A binder for this helix-turn-helix protein domain faces a mixed chemical problem. The site combines greasy and aromatic side chains with charges of both signs and stretches of loop backbone, so covering one kind of surface means living beside another.

The target sequence is: MPKRLDTSYHKRMLASRMEDPEFRAEYKRARREIDQVDSVVRQLDELREAAGLSKAELARRIGRDPSSIRRLFTAQANPELLLVASIAEDLDAEVRIVPRSTGRRRKAAA

The starting design, a three-helix minibinder of 66 residues, is: SKEFDELEKQVKKTKKRYEELGGKSEDINRILNKAQKVIDGANSPAAARVLAIYYVIAVQEVEKLE

A model of the two together, with the target as the first chain:
């Protein structure tokens, strides 16, 4: 029978590890990196759907294996930048890097 | 390291619970896949730190589904 996830180990580890500034910085970076990759992949998937293409059709158009494209869109792989660019190009889109408007200067809470 | 082994066990429990809850979050899938790639590599203190990061994030996200 399934049971709720026991989070006691997590709570102890988090309490201890978040006292370490290096761990906190690494945690924030990993969190942001995960979020950014997920956003890019989601946007590409939305463009594919809007174009009416199956994942297999997209893979064929850009010369990639269909299973690799399926893994990309089910969050089972980290895409190479060239793959992102190839998909964007095929879907008549461009990749843009936009600086964050918040956190230009970040201070610890006083 | 023993911490790596314990973290591997904890990630496995988290993944199992996530799948029982439906297993339909792209964000959680990506987090768990990153953790799995670390698990599939060498067991080292550096790997344990990376795994701890993904474990903490994964638990936090799965807990929101509870």
């Amino acid at each position: 029978m399934p049971k709720r996830l026991d989070t006691s180990y997590h709570k102890r580890m988090l309490a201890s590890r978040m006292e370490d500034p290096e761990f906190r910085a690494e945690y924030k970076r990993a969190r942001r990196e995960i979020d950014q990759v997920d956003s890019v992949v989601r946007q590409l998937d939305e463009l594919r759907e809007a174009a009416g293409l199956s994942k297999a059709e997209l893979a064929r158009r850009i010369g990639r294996d269909p299973s690799s494209i399926r893994r990309l869109f089910t969050a089972q792989a980290n895409p190479e930048l060239l793959l992102v660019a190839s998909i964007a190009e095929d879907l008549d889109a461009e990749v843009r890097i936009v600086p964050r408007s918040t956190g230009r200067r970040r201070k610890a809470a006083a | 390291s023993k911490e790596f082994d314990e973290l591997e066990k904890q990630v496995k429990k988290t993944k199992k619970r996530y799948e029982e809850l439906g297993g339909k979050s792209e964000d959680i899938n990506r987090i768990l896949n990153k953790a799995q790639k670390v698990i599939d590599g060498a067991n080292s203190p550096a790997a344990a730190r990376v795994l701890a990061i993904y474990y903490v994030i994964a638990v936090q996200e799965v807990e929101k589904l509870e």

All structures and outcomes here are computed, reflecting predicted interface quality that no experiment has checked. Each variant is made from the running best, initially the starting design, and compared with it. Target residues are always marked as such, and all others belong to the binder.

What follows from Asn29 to Ala together with Ile57 to Thr? Asn29, on helix 2, grazes target Thr74 and Ala75, while Ile57, on helix 3, rests against target Tyr27, Ala30, Arg31 and Ile34.

The variant ranks lower, and the model cannot place it with confidence. Small, polar threonine probably covers that largely nonpolar patch poorly, although either replacement could be responsible.

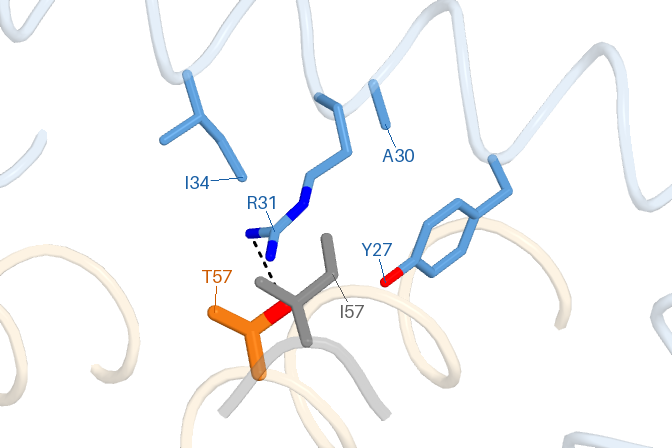
Ile57 to Thr beside target Tyr27, Ala30, Arg31 and Ile34, with the old side chain gray, the new one orange and target residues blue. The close-ups each come from a single predicted structure, whose polar contacts are dashed; some don't hold up in repeat predictions, and the text doesn't count them.

How does the design fare with Asn29 to Leu and Lys37 to Ile? Both sit on helix 2, where Asn29 brushes target Thr74 and Ala75 and Lys37 has no lasting partner.

It is a poorer predicted binder. No reliable arrangement of the complex emerges, so there are no contacts to explain the loss.

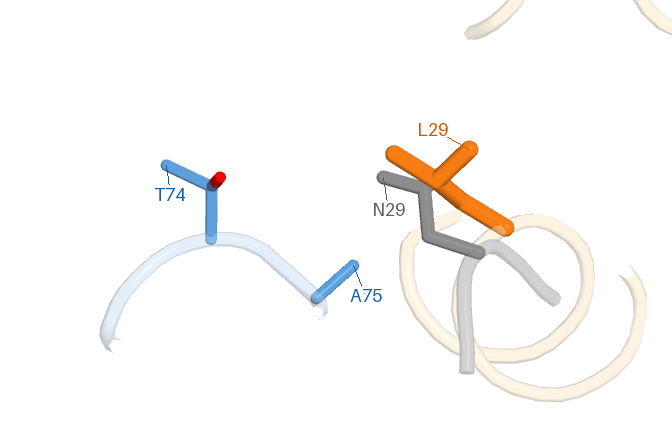
Asn29 to Leu near target Thr74 and Ala75.

What does Asp27 to Leu do on its own? This helix 2 aspartate lies close to another acid, target Asp38.

The variant ranks far higher and becomes the running best. Leu27 now lies against target Asp38. The likely benefit is relief from repulsion between two negative charges, with a neutral side chain providing contact instead.

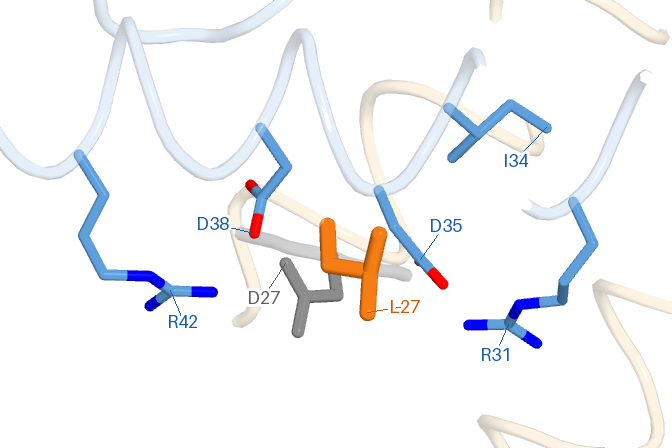
Asp27 to Leu among target Arg31, Ile34, Asp35, Asp38 and Arg42.

With Leu27 carried forward, what comes of Glu3 to Tyr and Arg17 to Asp, both on helix 1? Glu3 forms a salt bridge with target Arg17. The binder's own Arg17 hydrogen-bonds to the backbone of target Lys3 and leans on target Arg4 and Leu5.

By the model, this variant is less likely to bind. Tyr3 touches and hydrogen-bonds to target Arg17, while Asp17 reaches only target Leu5. Giving up the charge pair, the loop contacts or both may account for the decline.

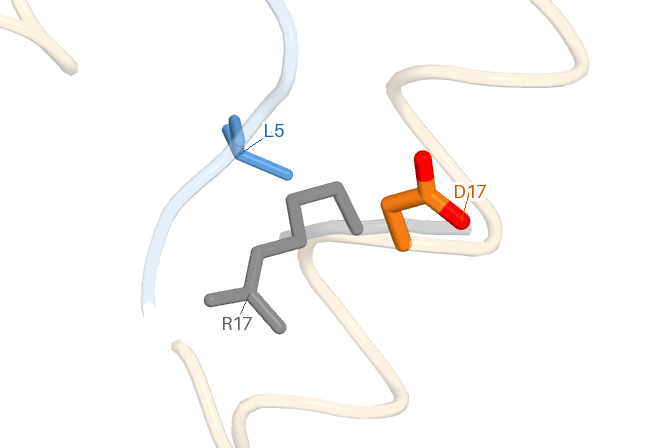
Binder Arg17 to Asp beside target Leu5, with the old binder overlaid on the new pose.

What if binder Arg17 to Glu is paired with Val56 to Met? Arg17 holds the loop at target Lys3 to Leu5. Val56, on helix 3, touches target His10, Leu14 and Tyr27, and its backbone hydrogen-bonds to that histidine.

The ranking is about the same, and neither replacement is kept. Met56 reaches further, adding target Met13, Met18 and Phe23, while Glu17 retains only target Leu5. A gain may offset a loss, or both effects may be small.

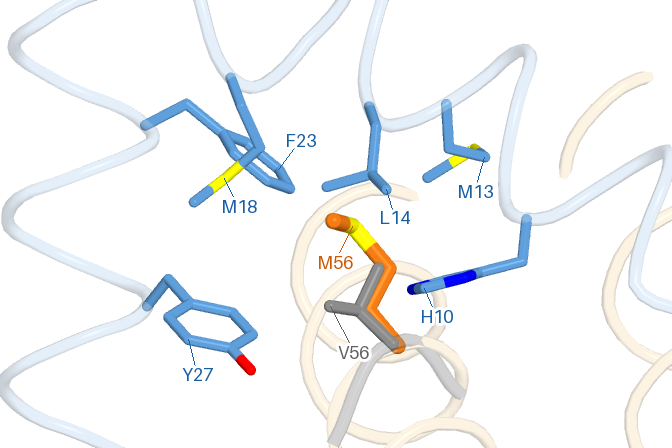
Val56 to Met among target His10, Met13, Leu14, Met18, Phe23 and Tyr27.

How does helix 3 take Arg49 to Lys with Ala52 to Lys? Arg49 forms salt bridges with target Asp20 and Glu26, touches target Phe23 and sits near target Arg17. Ala52 nestles against target Met13 and Phe23.

The result is a poorer predicted binder. Lys49 makes no consistent contact, and Lys52 keeps alanine's partners but brings positive charge near target Arg17, which loses its bridge to Glu3. Lost charge pairs and added repulsion both plausibly contribute.

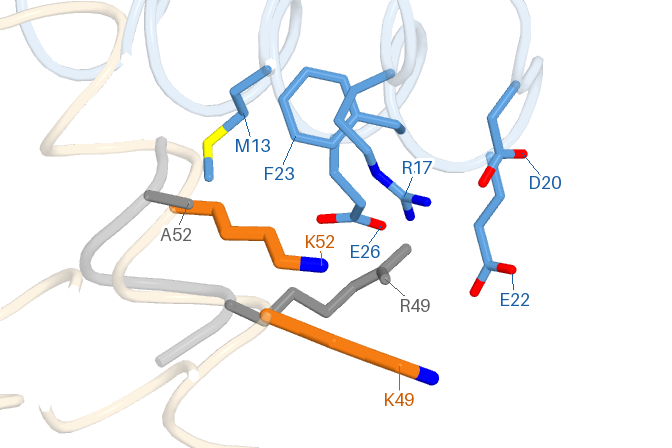
Ala52 to Lys and Arg49 to Lys with target Met13, Arg17, Asp20, Phe23 and Glu26.

What is the effect of Glu66 to His, at the binder's C-terminus? The glutamate lies against target Arg4 and hydrogen-bonds to the backbone of target Leu5.

This variant ranks lower. His66 has no stable hold on the target, and new contacts along helix 2 do not compensate. The glutamate probably helps tether the target's positively charged N-terminal loop.

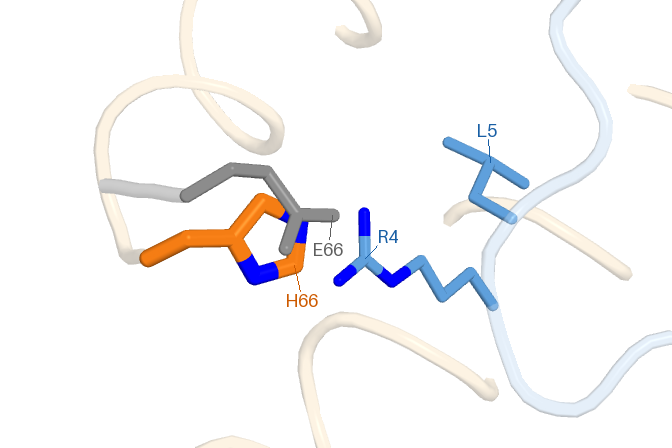
Glu66 to His beside target Arg4 and Leu5.

Where do two aromatic replacements, Arg30 to Tyr and Gln60 to Phe, leave the design? Arg30, on helix 2, contacts target Val37 and Ala75, and Gln60, on helix 3, touches and hydrogen-bonds to target Tyr27.

The model finds it far less likely to bind. Tyr30 only skims target Glu33, Phe60 rests on target Arg31, and Leu27 parts from target Asp38. Phenylalanine cannot supply glutamine's hydrogen bond, and rigid rings may fit poorly where flexible chains lay, but the two effects cannot be separated.

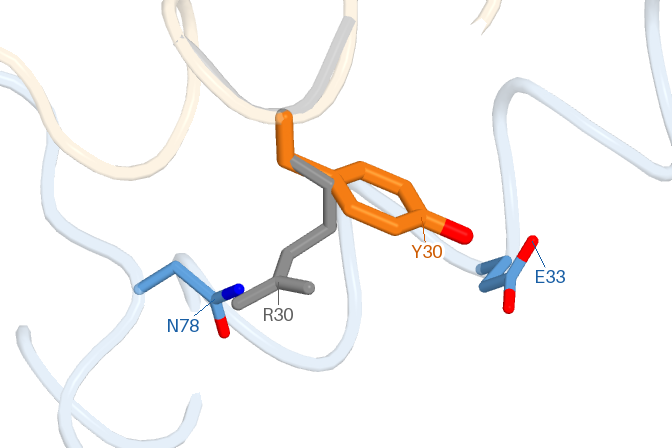
Arg30 to Tyr near target Glu33 and Asn78, with the old binder overlaid on the new pose.

What happens with binder Arg17 to Asp and Leu27 to Arg? Arg17 engages target Lys3 to Leu5, and Leu27 covers target Asp38.

The variant ranks far lower. Asp17 touches only target Leu5, while Arg27 forms a salt bridge with target Asp35 but also approaches target Arg31. Position 27 faces charges of both signs, so a charged side chain there may pay for any attraction with repulsion. Asp17 may add to the cost.

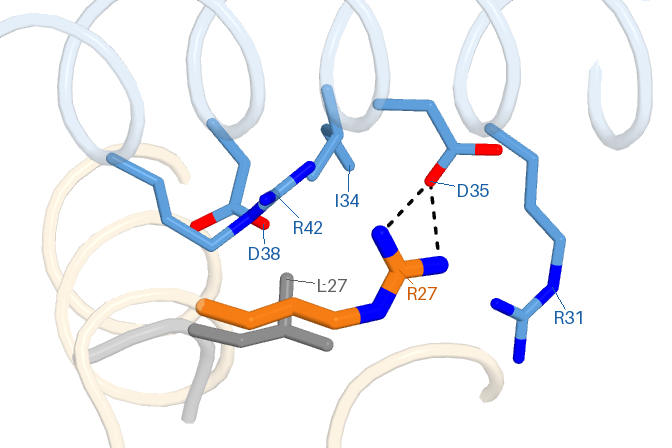
Leu27 to Arg among target Arg31, Ile34, Asp35, Asp38 and Arg42.

How do Glu20 to Ala and Val56 to Ser compare with the running best? Glu20, on helix 1, has no regular target contact, whereas Val56 sits among target His10, Leu14 and Tyr27.

This is a better predicted binder, and both replacements are carried forward. Ser56 hydrogen-bonds to target His10 and Tyr27 and still touches the tyrosine. A small hydroxyl seems well matched to these two polar rings, though helix-favoring Ala20 could also help indirectly.

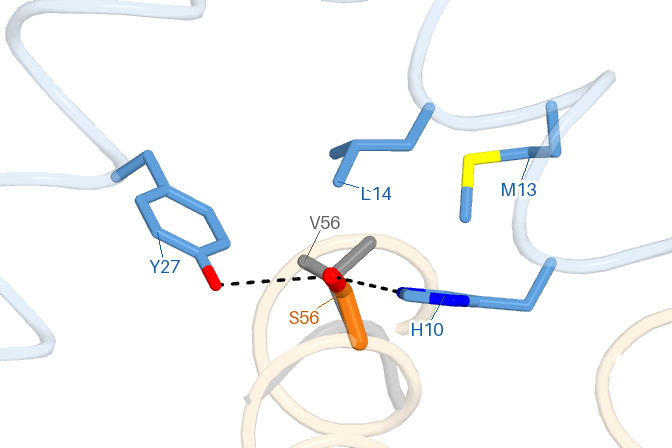
Val56 to Ser with target His10, Met13, Leu14 and Tyr27.

What does binder Arg17 to Trp bring by itself? The arginine lies along target Lys3, Arg4 and Leu5, hydrogen-bonding to the backbone of the first.

By the model, binding is about as likely as before, and arginine stays. Trp17 spreads over target Pro2 through Leu5 without the hydrogen bond. Broad ring contact may substitute for that bond, or the bond may count for little.

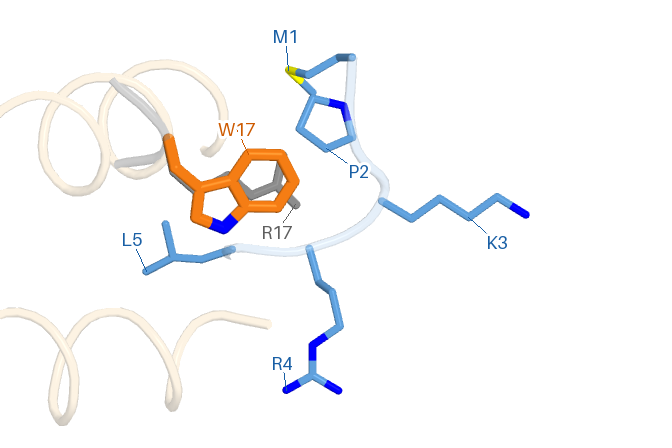
Binder Arg17 to Trp along target Met1, Pro2, Lys3, Arg4 and Leu5.

What results from Asn29 to Thr with Ile57 to Phe? In the running best, Asn29 hydrogen-bonds to the backbone of target Thr74, and Ile57 meets target Tyr27, Ala30, Arg31 and Ile34.

The pair ranks higher and joins the running best. Thr29 settles against target Ala75, and Phe57 has the same partners as isoleucine. The larger ring probably fills that patch more completely, although the credit may be shared with Thr29.

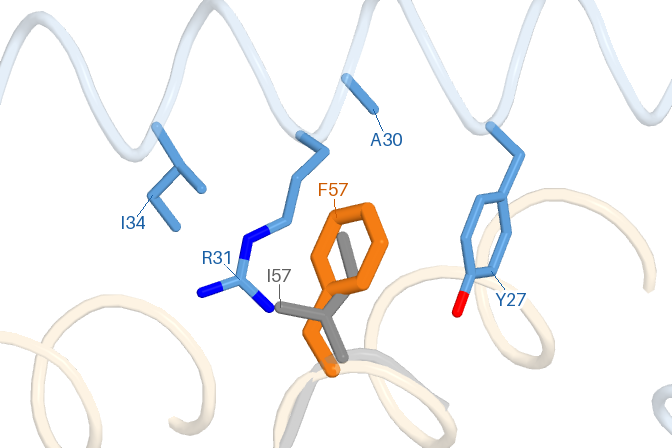
Ile57 to Phe against target Tyr27, Ala30, Arg31 and Ile34.

How does this design respond to binder Arg17 to Val and Asn33 to Asp? Arg17 still follows target Lys3 to Leu5, and Asn33, on helix 2, hydrogen-bonds to the backbone of target Ala75.

It becomes a poorer predicted binder. Val17 contacts only target Leu5, and Asp33 scarcely reaches target Ala75. Both backbone hydrogen bonds are gone, and a carboxylate may be unwelcome beside the loop's carbonyl oxygens.

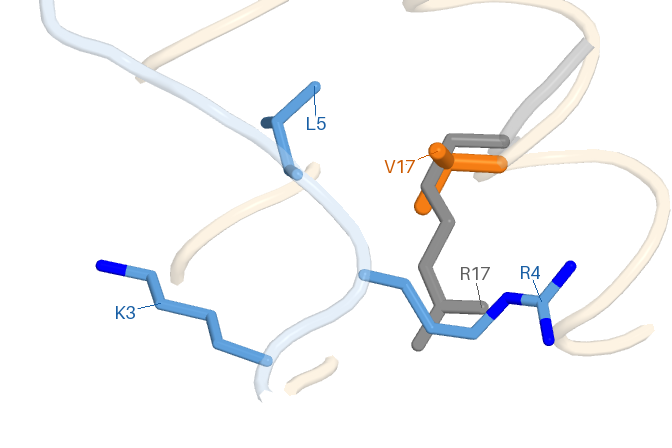
Binder Arg17 to Val beside target Lys3, Arg4 and Leu5.

What about binder Arg17 to Gln with Leu27 to Lys? The arginine engages target Lys3 to Leu5, and the leucine rests on target Asp38.

The model rates this variant less likely to bind. Gln17 preserves the bond to target Lys3 and contact with target Leu5. Lys27 touches target Asp38 and pairs with target Asp35, but comes near target Arg31. That echoes Arg27 and suggests a preference for neutrality, though neither basic replacement is tested alone.

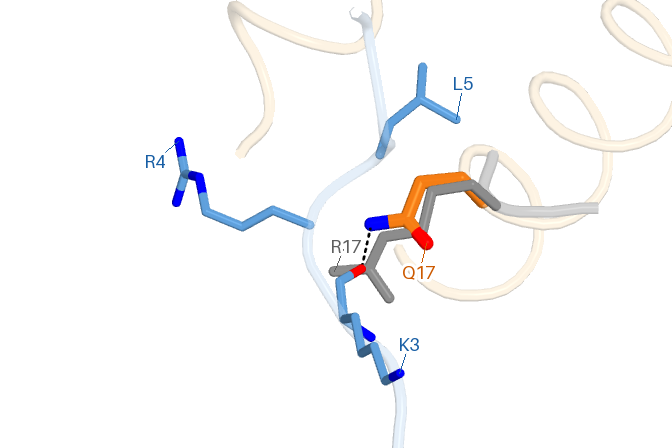
Binder Arg17 to Gln beside target Lys3, Arg4 and Leu5.

What do Ile53 to Lys and Glu66 to Leu do together? Ile53, on helix 3, sits against target Phe23, Glu26 and Tyr27, while Glu66 holds target Arg4 and Leu5.

They give a far poorer predicted binder, with no dependable placement on the target. Burying a charge between aromatic rings is likely to be costly, and leucine lacks the polar group that seems useful at position 66.

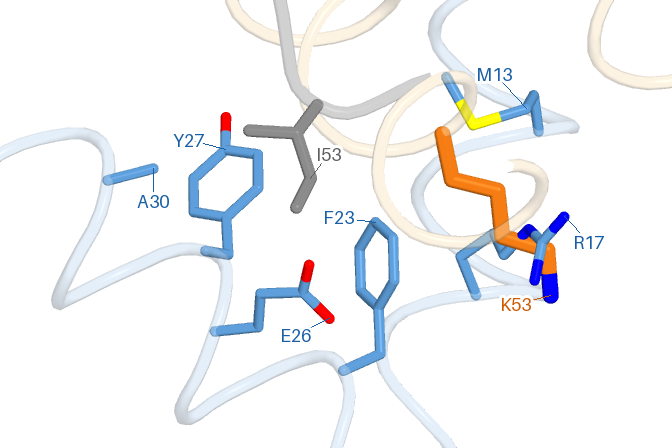
Ile53 to Lys near target Phe23, Glu26 and Tyr27, with the variant overlaid on the earlier design's pose.

Where does a variant with Lys13 to Ile and Asn33 to Phe rank? Lys13, on helix 1, just brushes target Leu5, and Asn33 bonds to the backbone of target Ala75.

It ranks about level with the running best and is not kept. Ile13 remains marginal, while Phe33 trades the hydrogen bond for contact with target Gln76 and Ala77. The bond thus appears dispensable when other contact takes its place.

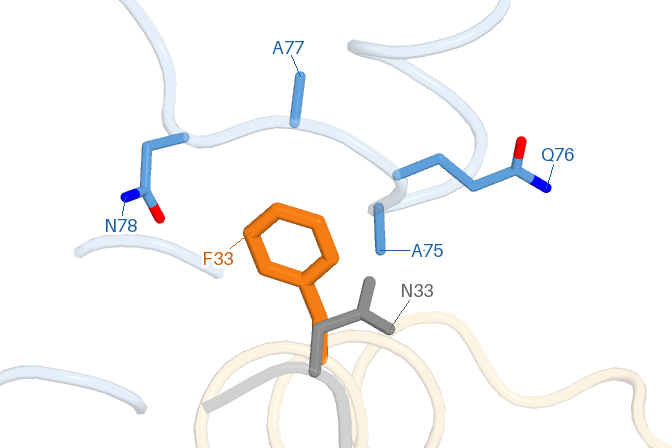
Asn33 to Phe along target Ala75, Gln76, Ala77 and Asn78.

What is the outcome of Phe57 to Lys with Glu61 to Tyr, both on helix 3? Phe57 covers target Tyr27, Ala30, Arg31 and Ile34, and Glu61 forms a salt bridge with that same arginine.

Binding is far less likely, by the model. The binder shifts position, leaving Lys57 touching only target Ala30 and Tyr61 on target Ile34, and helix 2 loses contacts too. Removing the hydrophobic cover and its neighboring charge pair together probably unseats the center of the interface.

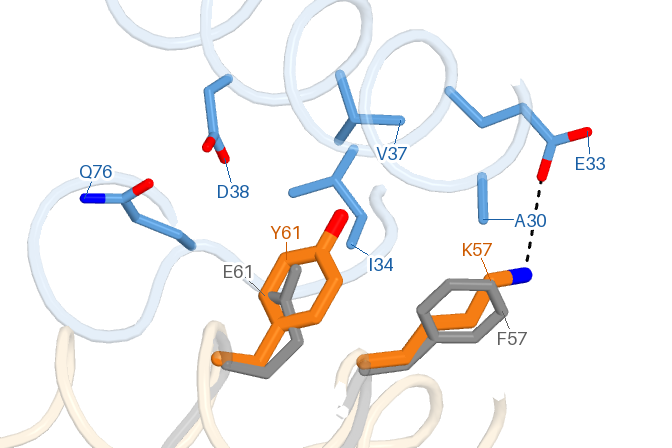
Phe57 to Lys and Glu61 to Tyr near target Ala30, Glu33 and Ile34, with the old binder overlaid on the new pose.

How do Glu3 to Lys and Glu61 to Met play out? These glutamates form salt bridges with target Arg17 and target Arg31, respectively.

The variant ranks far lower. Lys3 makes only glancing contact with target Tyr9 and Arg17, as Met61 does with target Ile34 and Gln76. Neither can pair with an arginine's charge, which suggests that at least one of the bridges matters considerably.

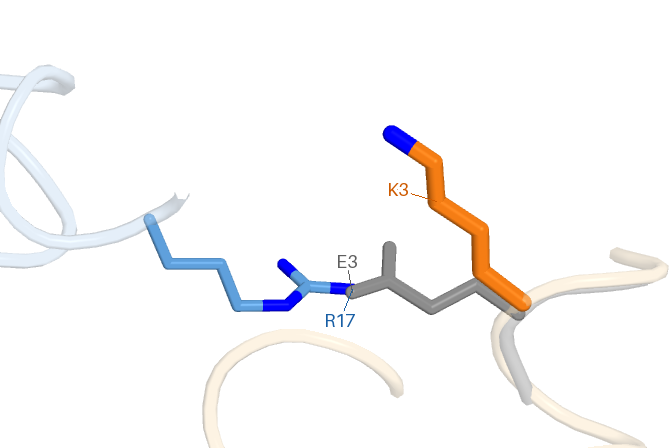
Glu3 to Lys near target Arg17, with the old binder overlaid on the new pose.

What comes of binder Arg17 to Glu with Asn33 to Asp? The old side chains hydrogen-bond to the backbone at target Lys3 and target Ala75, respectively.

This is a poorer predicted binder. Glu17 lies on target Arg4 and Leu5 without the bond, and Asp33 has no persistent contact. Since Glu17 also appears in a variant of unchanged rank, Asp33 is the likelier cause, though it is never tested alone.

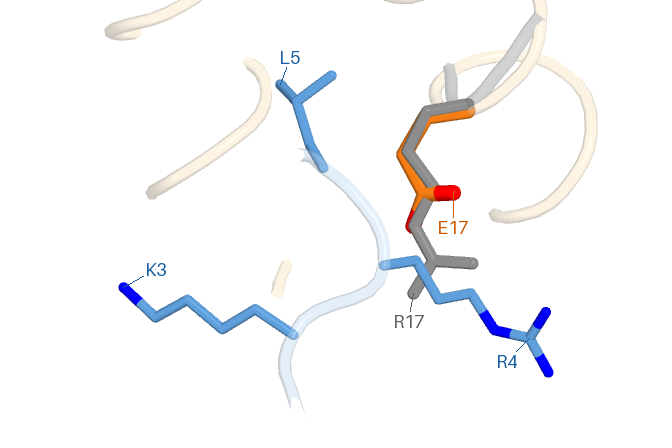
Binder Arg17 to Glu beside target Lys3, Arg4 and Leu5.

The best design overall carries Glu20 to Ala, Asp27 to Leu, Asn29 to Thr, Val56 to Ser and Ile57 to Phe. It ranks far higher than the start, and its interface is predicted with confidence.

Its sequence is: SKEFDELEKQVKKTKKRYEALGGKSELITRILNKAQKVIDGANSPAAARVLAIYYSFAVQEVEKLE

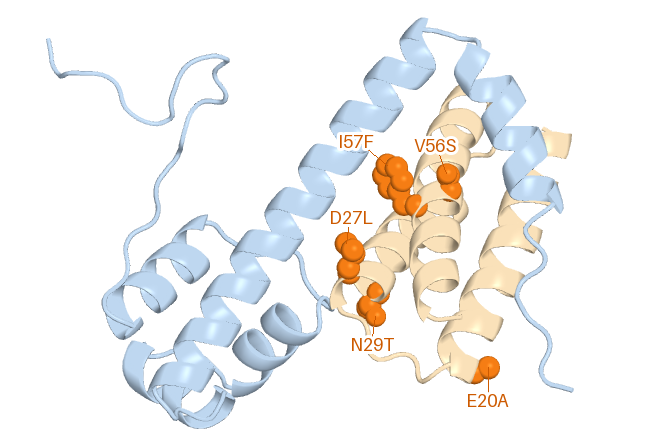
The whole final complex, with the target pale blue, the binder pale orange and the side chains that differ from the start as orange spheres.

The predictions favor a binder whose third helix lays nonpolar side chains on the target's helices: Ala52 against target Met13 and Phe23, Ile53 against target Phe23 and Tyr27, and a large hydrophobic residue such as Phe57 between target Tyr27 and Ile34. Tyr55 and Val59 extend this face around target His10, though neither is varied. Neutral polar groups suit the places where the target's rings offer hydrogen bonds, as with Ser56 and Gln60.

Around that core, the model prefers glutamates at positions 3, 61 and 66, facing target Arg17, Arg31 and Arg4, and an arginine at 49 that reaches target Glu26. The clearest single lesson is an uncharged side chain, leucine, at position 27, where the target presents charges of both signs. The positions facing the loops allow more choice, with arginine or tryptophan at 17 and, apparently, asparagine or phenylalanine at 33.

The predictions argue against a charge at 27, lysine at 52, 53 or 57, threonine at 57, aspartate at 33, aromatic rings at 30 and 60 together, and removal of the glutamates that meet the target's arginines. Most of these cautions come from paired replacements, so they apply more firmly to the combinations than to any one residue.